Student: The target is a SKP1 component dimerisation domain-containing protein from Cafeteria roenbergensis: MALSVIIKTTDDAEIKASRDLVTKYFGVVREFPGFGEEDDKEDNEEVPLSHSKTVIERMIAFAEKFNTEEFKPPRPIKKTKSLTEQGVPAWASEFNDSIPLAEKFELLQAADEVQFEGLVELMACSIAKVYVDMDPKVKAATFALSRDYTPEEEAAIRKEETWAEED

The starting binder is a nanobody, numbered sequentially along its chain: EVQLVESGGGLVQPGGSLRLSCVGSGRTFGISSFGWYRQAPGQEPEFLARILRDGITIYADSVKGRFTISRDLAKSTVYLQMDYLKPEDTAVYYCNARLPFFRGEAWGQGTQVTVSS

Computed backbone of the complex, before any changes:
């Protein structure tokens, strides 16, 4: 029988997910009590996270498909080519396209916090493809709406890591 | 880049307290997560506590209720308050920064904690 975890969200939801899936992709859980190599596995172990139901559901949905078809976007990604032209499966491109830009920033931050590398890579390269080309006033407005990264923090991250380039 | 420097270790009697400090440098301090680990001679490193960017704390069962991780963003410092110390807590304590976007981890040099009468 497959074991589950119960993810507790900031908006008082409980999300049941595969324990194996969460253990595989949410790297942060390896530090949680009960998830150590020496610990017995228990069903319905609770995992509190500091994210809303919507954010957690997106991460789980991505993990379920990523588990069946893993991929790694090139770094840097070419800004003039589509995601699918650069090795991102159609399902992942559709996942990406369904998420508004401001929510991609939120999802990137959440994925990074739980240490979900594949989702971090997709969100980071997706944001990088469009961010550099934005009008400066649009960039400022977009960052003013984000509560998780300041413009200075985002700029520091972008400067230290190349996620996208011109052809 | 992040550099980390631990301090506050020393000799303490059983039942005593110590507060470790980890001073970081680098512009990504406020968006990194930080953890404390310890290693006794001949042992594998042991995770103790982590504070995530959003302030959520995680504790190993072995120290839950006795150790408290916290941070001061203005001082670029992470703390580990250690109470009710036992001889089994004797180890070198390391501060760890997990850099954003899988850019790696930074480690301090370690600070020795010895719990003995």
């Amino acid at each position: 029988m497959a074991l589950s975890v119960i993810i507790k969200t900031t908006d008082d939801a409980e999300i049941k997910a595969s324990r194996d899936l969460v253990t595989k992709y949410f790297g942060v859980v390896r530090e949680f009590p009960g998830f150590g190599e020496e610990d017995d596995k228990e069903d319905n172990e609770e995992v509190p996270l500091s994210h809303s139901k919507t954010v957690i559901e997106r991460m789980i949905a991505f993990a379920e498909k990523f588990n069946t078809e893993e991929f790694k976007p090139p770094r840097p990604i070419k800004k003039t080519k589509s995601l699918t032209e650069q090795g991102v499966p159609a399902w992942a491109s559709e996942f990406n396209d369904s998420i508004p830009l401001a929510e991609k920033f939120e999802l990137l931050q959440a994925a990074d916090e739980v240490q979900f590398e594949g989702l971090v890579e997709l969100m980071a390269c997706s944001i990088a493809k469009v961010y550099v080309d934005m009008d400066p006033k649009v960039k400022a407005a977009t960052f003013a709406l984000s509560r998780d990264y300041t413009p200075e923090e985002e700029a520091a991250i972008r400067k230290e890591e190349t996620w996208a380039e011109e052809d | 880049e992040v550099q980390l420097v631990e301090s506050g270790g020393g000799l303490v009697q059983p039942g005593g307290s110590l507060r470790l400090s980890c001073v970081g440098s680098g512009r990504t301090f406020g968006i990194s997560s930080f953890g404390w680990y310890r290693q006794a001679p001949g042992q594998e490193p042991e995770f103790l506590a982590r504070i995530l960017r959003d302030g959520i704390t995680i504790y190993a069962d072995s120290v839950k209720g006795r150790f408290t991780i916290s941070r001061d963003l203005a001082k670029s410092t992470v703390y580990l308050q250690m109470d009710y110390l036992k001889p089994e807590d004797t180890a070198v304590y390391y501060c760890n920064a997990r850099l954003p976007f899988f850019r790696g981890e930074a480690w301090g040099q370690g600070t020795q904690v010895t719990v003995s009468s």

What is the site like?

Tutor: It spans helices and loops, where the target's acidic Glu31, Asp112, Glu113, Glu153 and Glu160 lie among its hydrophobic Val28, Phe32, Leu108, Phe116 and Val120. All structures and outcomes here are computed, not measured.

Student: The first trial swaps binder Phe101 to Ile in CDR3. The ring rests against target Leu108, Asp112 and Val120, and the backbone hydrogen-bonds to Asp112. What happens?

Tutor: The swap is predicted to destabilize the complex severely, so the parent sequence, meaning the best design so far, stays. No reliable pose emerges. A shorter, branched side chain probably cannot cover the surface that a ring does.

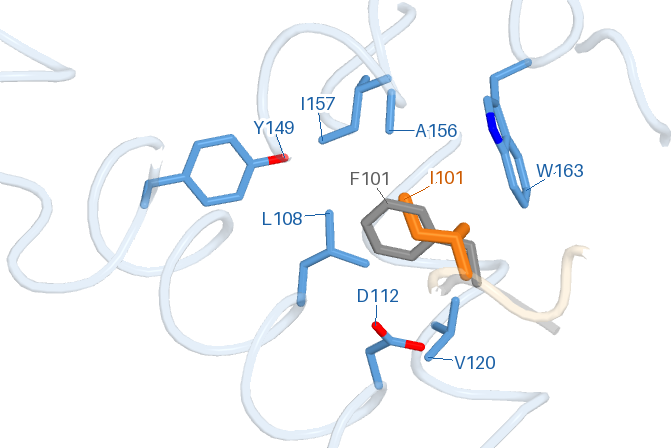
Phe101 to Ile near target Leu108, Asp112 and Val120, with the old side chain gray, the new one orange and target residues blue. Dashes in these pictures mark polar contacts in a single prediction; the text follows the consensus of the predictions, so the two can differ.

Student: What about binder Ile56 to Leu in CDR2, where Ile contacts target Leu49 and Ser50?

Tutor: It outperforms in silico and becomes the parent sequence. Leu only grazes target Pro48, Leu49 and Ser50, so the contacts do not explain the gain.

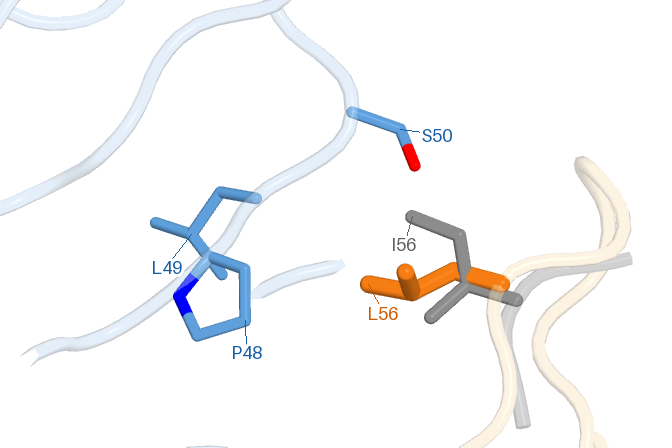
Ile56 to Leu beside target Pro48, Leu49 and Ser50.

Student: Binder Arg53, in CDR2, now brushes target Gln109 and Glu113. How does Arg53 to Gln fare?

Tutor: It is predicted to impair binding greatly and is dropped. The pose shifts, bringing Gln against target Tyr131 and binder Phe101 against target Thr142. Despite its light contacts, Arg may orient the binder through its attraction to the acidic surface.

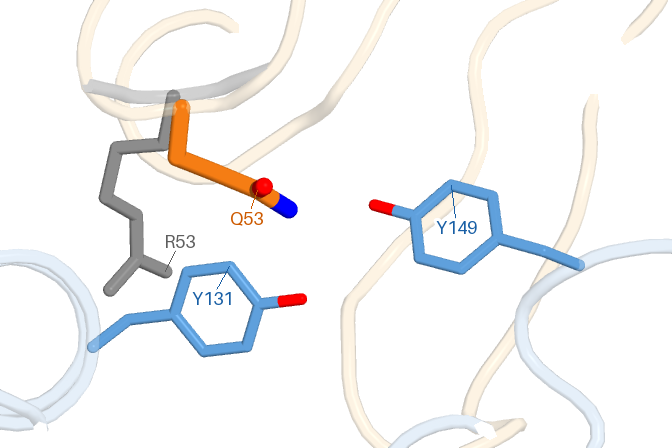
Arg53 to Gln with target Tyr131 and Tyr149, the old binder overlaid on the new pose.

Student: In CDR3, binder Arg98 forms a salt bridge with target Glu31 and leans on Gln115. What does Arg98 to Leu do?

Tutor: It underperforms by a wide margin in silico, leaving the parent sequence in place. The binder cannot be placed with confidence, plausibly because Leu offers neither the reach nor the charge to complement Glu31.

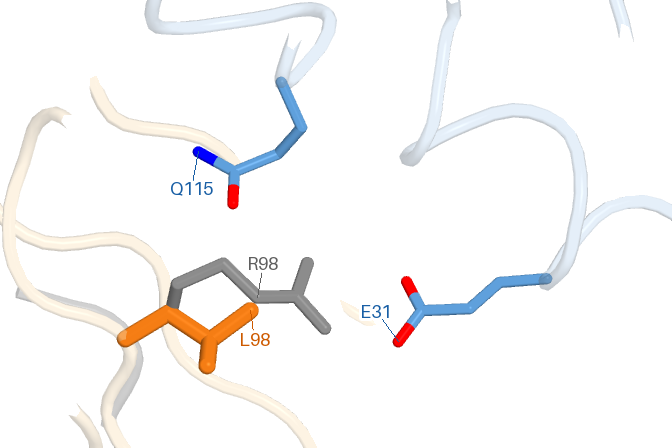
Arg98 to Leu, overlaid on the earlier pose, with target Glu31 and Gln115.

Student: Binder Arg50, in CDR2, also touches target Glu31 and pairs with its charge. And Arg50 to Pro?

Tutor: Pro is predicted to destabilize the complex sharply and is not kept. There is no dependable pose. Pro removes the charge and restricts the backbone, and either could be responsible.

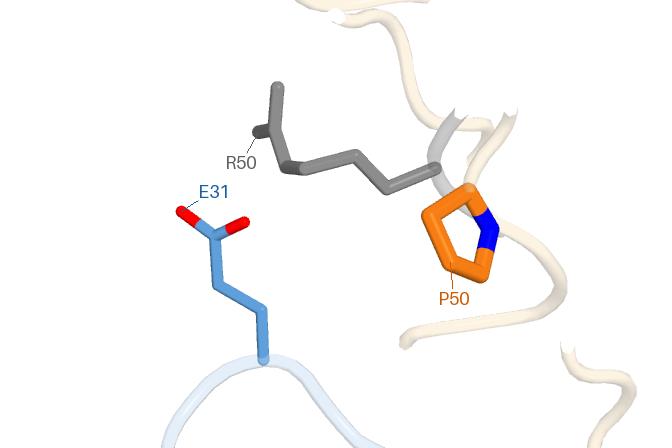
Arg50 to Pro beside target Glu31.

Student: Binder Phe102, in CDR3, lies against target Gln115, Phe116, Glu117 and Val120. How does Phe102 to Lys go?

Tutor: Lys is predicted to impair binding severely and is discarded. No trustworthy pose results. Although Glu117 is acidic, this patch seems to need a broad nonpolar face more than a complementary charge.

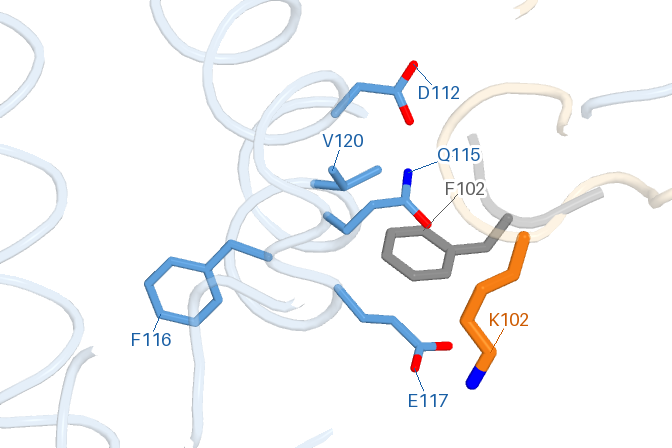
Phe102 to Lys, overlaid on the earlier pose, with target Gln115, Phe116, Glu117 and Val120.

Student: What about binder Phe101 to Tyr? In the parent sequence, Phe meets target Leu108 and Asp112, with the backbone hydrogen bond intact.

Tutor: The two perform about equally in silico, so Phe stays. Tyr keeps those contacts and adds target Val120 and Ala156, while binder Glu1 gains a salt bridge to target Lys159. Set beside the Ile trial, this suggests that the aromatic ring is what counts.

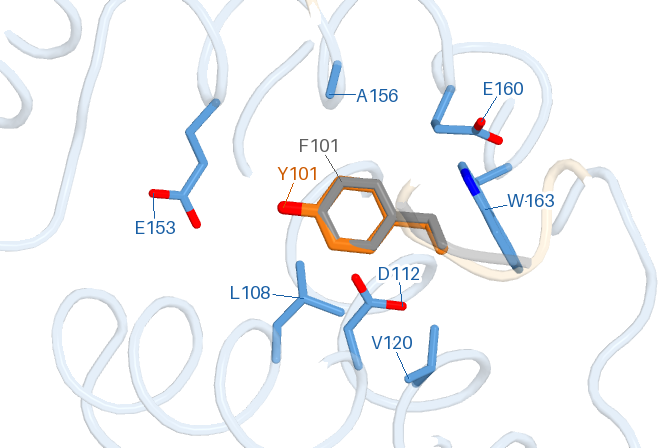
Phe101 to Tyr among target Leu108, Asp112, Val120 and Ala156.

Student: Binder Phe34, in CDR1, has no lasting contact with the target. What comes of Phe34 to Trp?

Tutor: It is predicted to improve binding and joins Leu56 in the parent sequence. Trp does not consistently touch the target either, but binder Phe29 now meets target Glu153, and binder Ser32 hydrogen-bonds to target Asp112. The larger ring may reposition CDR1 from within.

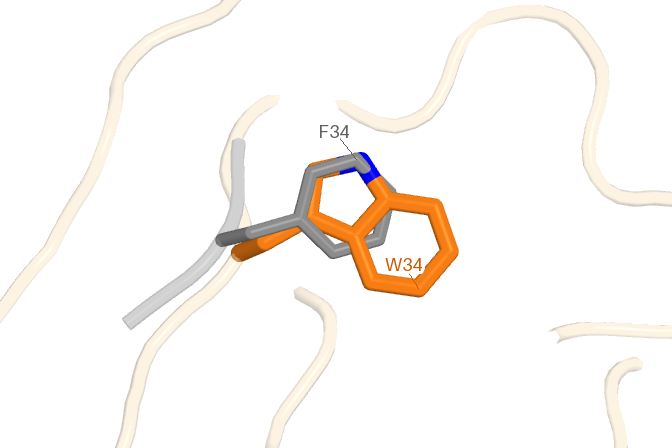
Phe34 to Trp, with no target residue close enough to draw.

Student: And binder Ile58 to Val in CDR2, where Ile touches target Glu31 and Phe32?

Tutor: Val underperforms in silico, so Ile remains. Val touches Phe32 but loses Glu31, although binder Arg103 gains a hydrogen bond to the backbone of target Glu160. Ile's extra carbon probably helps fill the space.

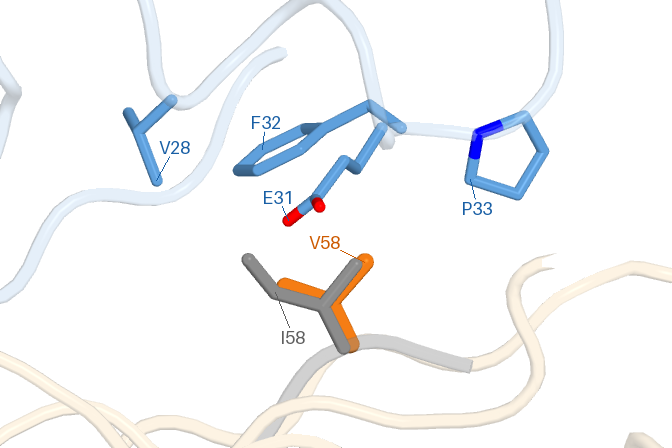
Ile58 to Val near target Val28, Glu31, Phe32 and Pro33.

Student: Binder Arg103, in CDR3, forms salt bridges with target Glu160 and Glu161 and rests on the latter. What about Arg103 to Phe?

Tutor: That swap is predicted to destabilize the complex greatly and is left behind. The pose becomes uncertain, likely because a neutral ring cannot replace the pairing with these carboxylates.

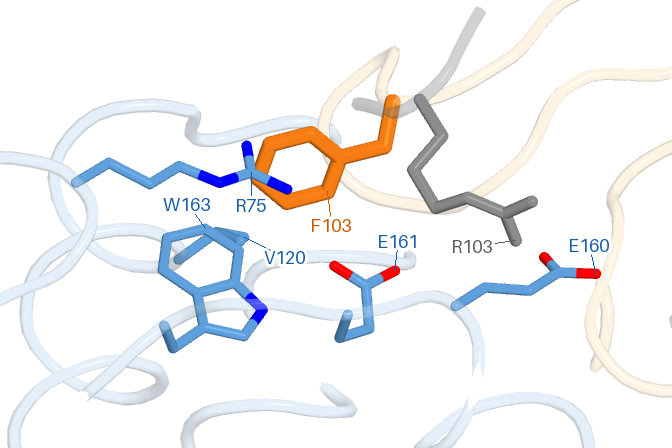
Arg103 to Phe, overlaid on the earlier pose, near target Glu160, Glu161 and Trp163.

Student: How about binder Phe102 to Tyr? Phe still contacts target Gln115, Phe116, Glu117 and Val120.

Tutor: In silico it underperforms heavily, and Phe stays. Tyr hydrogen-bonds to the backbone of target Gln115 and Glu117 and keeps the packing except with Phe116. Binder Arg103 also ends up near the like-charged target Arg75. Together with the Lys trial, this suggests that the patch accommodates polar groups poorly, even when they find partners.

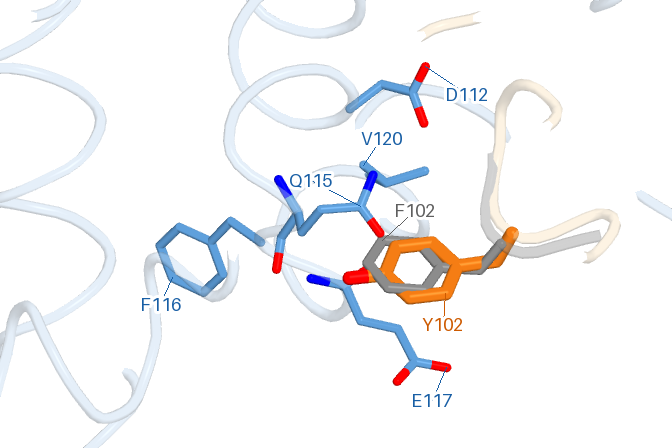
Phe102 to Tyr among target Gln115, Phe116, Glu117 and Val120.

Student: What of binder Arg98 to Asn, with Arg still paired to target Glu31?

Tutor: Asn is predicted to impair binding drastically and is not carried forward. As with Leu, no reliable pose appears. Polarity alone seems insufficient without length or positive charge.

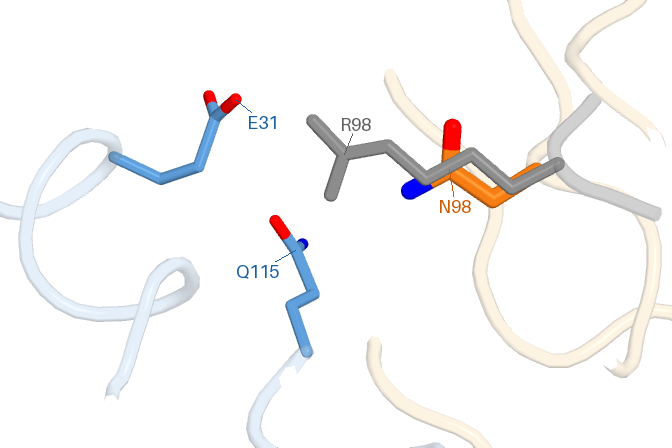
Arg98 to Asn beside target Glu31 and Gln115.

Student: Binder Phe29, in CDR1, sits against target Glu153. What does Phe29 to Met do?

Tutor: Predicted binding is essentially unchanged, and the parent sequence stands. Met only skims target Thr150, so the ring's contact may contribute little.

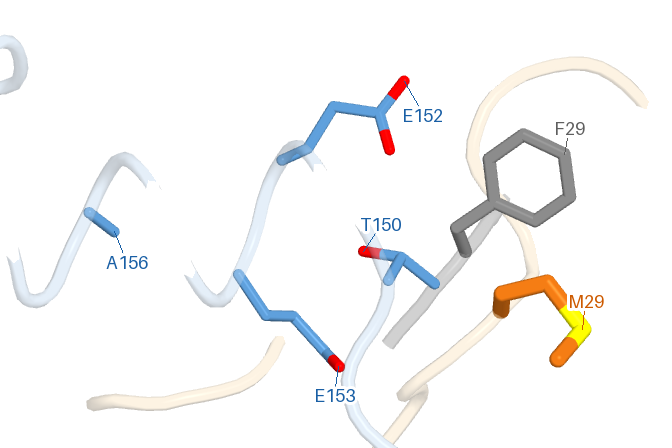
Phe29 to Met near target Thr150, Glu152 and Glu153.

Student: And binder Leu56 to Asn, where Leu lightly touches target Pro48 and Ser50?

Tutor: It underperforms badly in silico, so Leu is retained. Asn settles against target Ser50, but binder Asp54 loses its packing there, and binder Ile58 loses target Glu31. A hydrophobic residue at 56 may help seat its CDR2 neighbours.

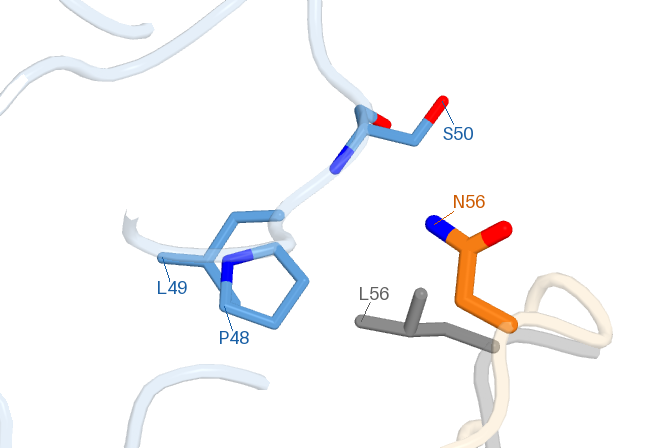
Leu56 to Asn beside target Pro48, Leu49 and Ser50.

Student: Returning to binder Phe29, still against target Glu153, what about Phe29 to Tyr?

Tutor: It roughly ties with the parent sequence in silico and is not adopted. Tyr has no persistent target contact, and binder Arg103 loses its salt bridge to target Glu161. Neither interaction appears essential.

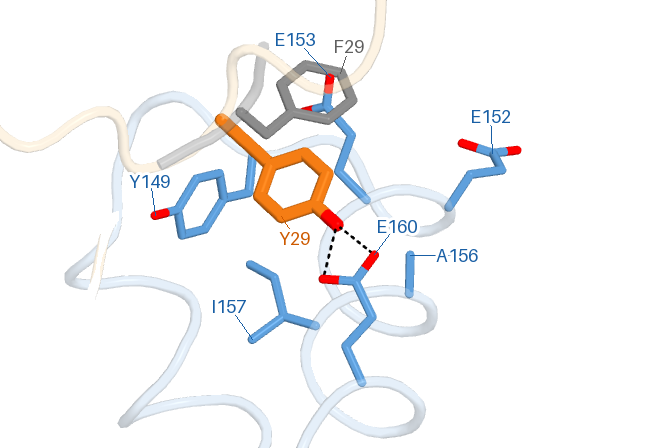
Phe29 to Tyr near target Glu152, Glu153 and Ala156.

Student: What happens with binder Arg98 to Lys, given Arg's salt bridge to target Glu31?

Tutor: The complex is predicted to be about as stable as before, and Arg stays. Lys lies against target Gln115 without that salt bridge. Alongside Leu and Asn, this suggests that a long, positive side chain matters more than the exact pairing.

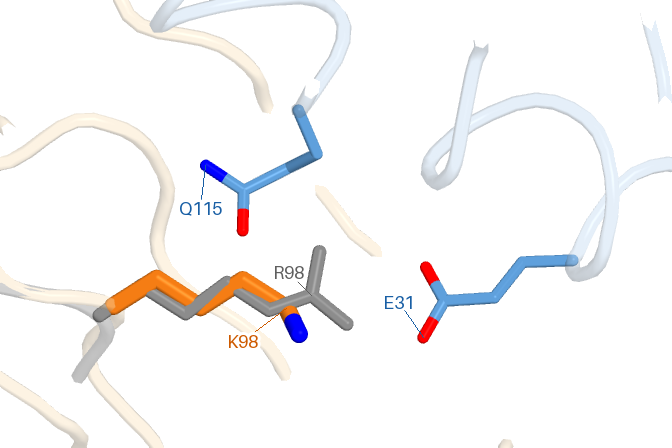
Arg98 to Lys beside target Glu31 and Gln115.

Student: Binder Asp54, in CDR2, hydrogen-bonds to target Ser50 and touches both it and the like-charged Glu113. How does Asp54 to Ser fare?

Tutor: Ser is predicted to stabilize the complex and enters the parent sequence. It keeps the hydrogen bond to Ser50 and bonds to Glu113 through both side chain and backbone. Binder Arg53 gains contact with target Gln109, while binder Phe29 and Ser32 lose their links to target Glu153 and Asp112. The gain probably comes from trading charge repulsion for hydrogen bonding.

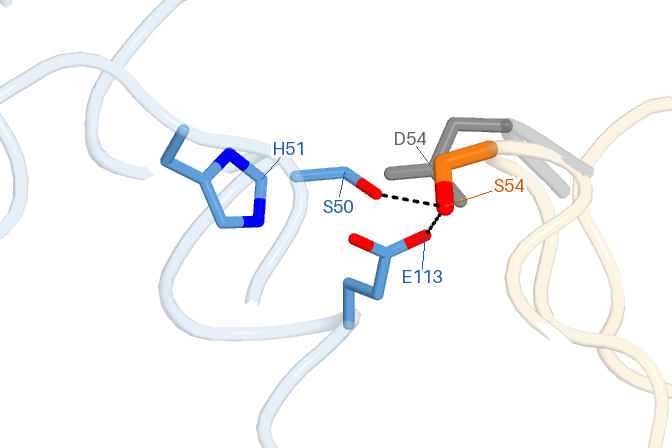
Asp54 to Ser beside target Ser50, His51 and Glu113.

Student: Which design is best overall?

Tutor: The one combining Ile56 to Leu, Phe34 to Trp and Asp54 to Ser, which far outperforms the start in silico and has a confidently predicted interface: EVQLVESGGGLVQPGGSLRLSCVGSGRTFGISSWGWYRQAPGQEPEFLARILRSGLTIYADSVKGRFTISRDLAKSTVYLQMDYLKPEDTAVYYCNARLPFFRGEAWGQGTQVTVSS

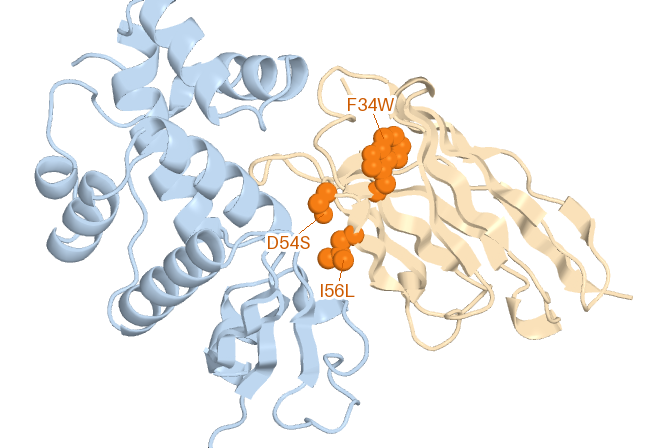
The whole final complex, with the target pale blue, the binder pale orange and side chains that differ from the start as orange spheres.

Student: What does this target want from a binder?

Tutor: The predictions favor positive charges facing its acids: binder Arg50 and either Arg or Lys at 98 near target Glu31, binder Arg53 near target Glu153, and binder Arg103 at target Glu160. They also favor two aromatics in CDR3, with Phe or Tyr at 101 against target Leu108 and Val120, and Phe at 102 against target Phe116 and its neighbours.

In the binder's supporting positions, they prefer neutral, hydrogen-bonding Ser at 54, hydrophobic Leu at 56 and Ile at 58, and bulky Trp at 34, while 29 tolerates Met or Tyr. They argue against removing the positive charges, losing the ring at 101, putting polar groups at 56 or 102, or placing an acid beside target Glu113.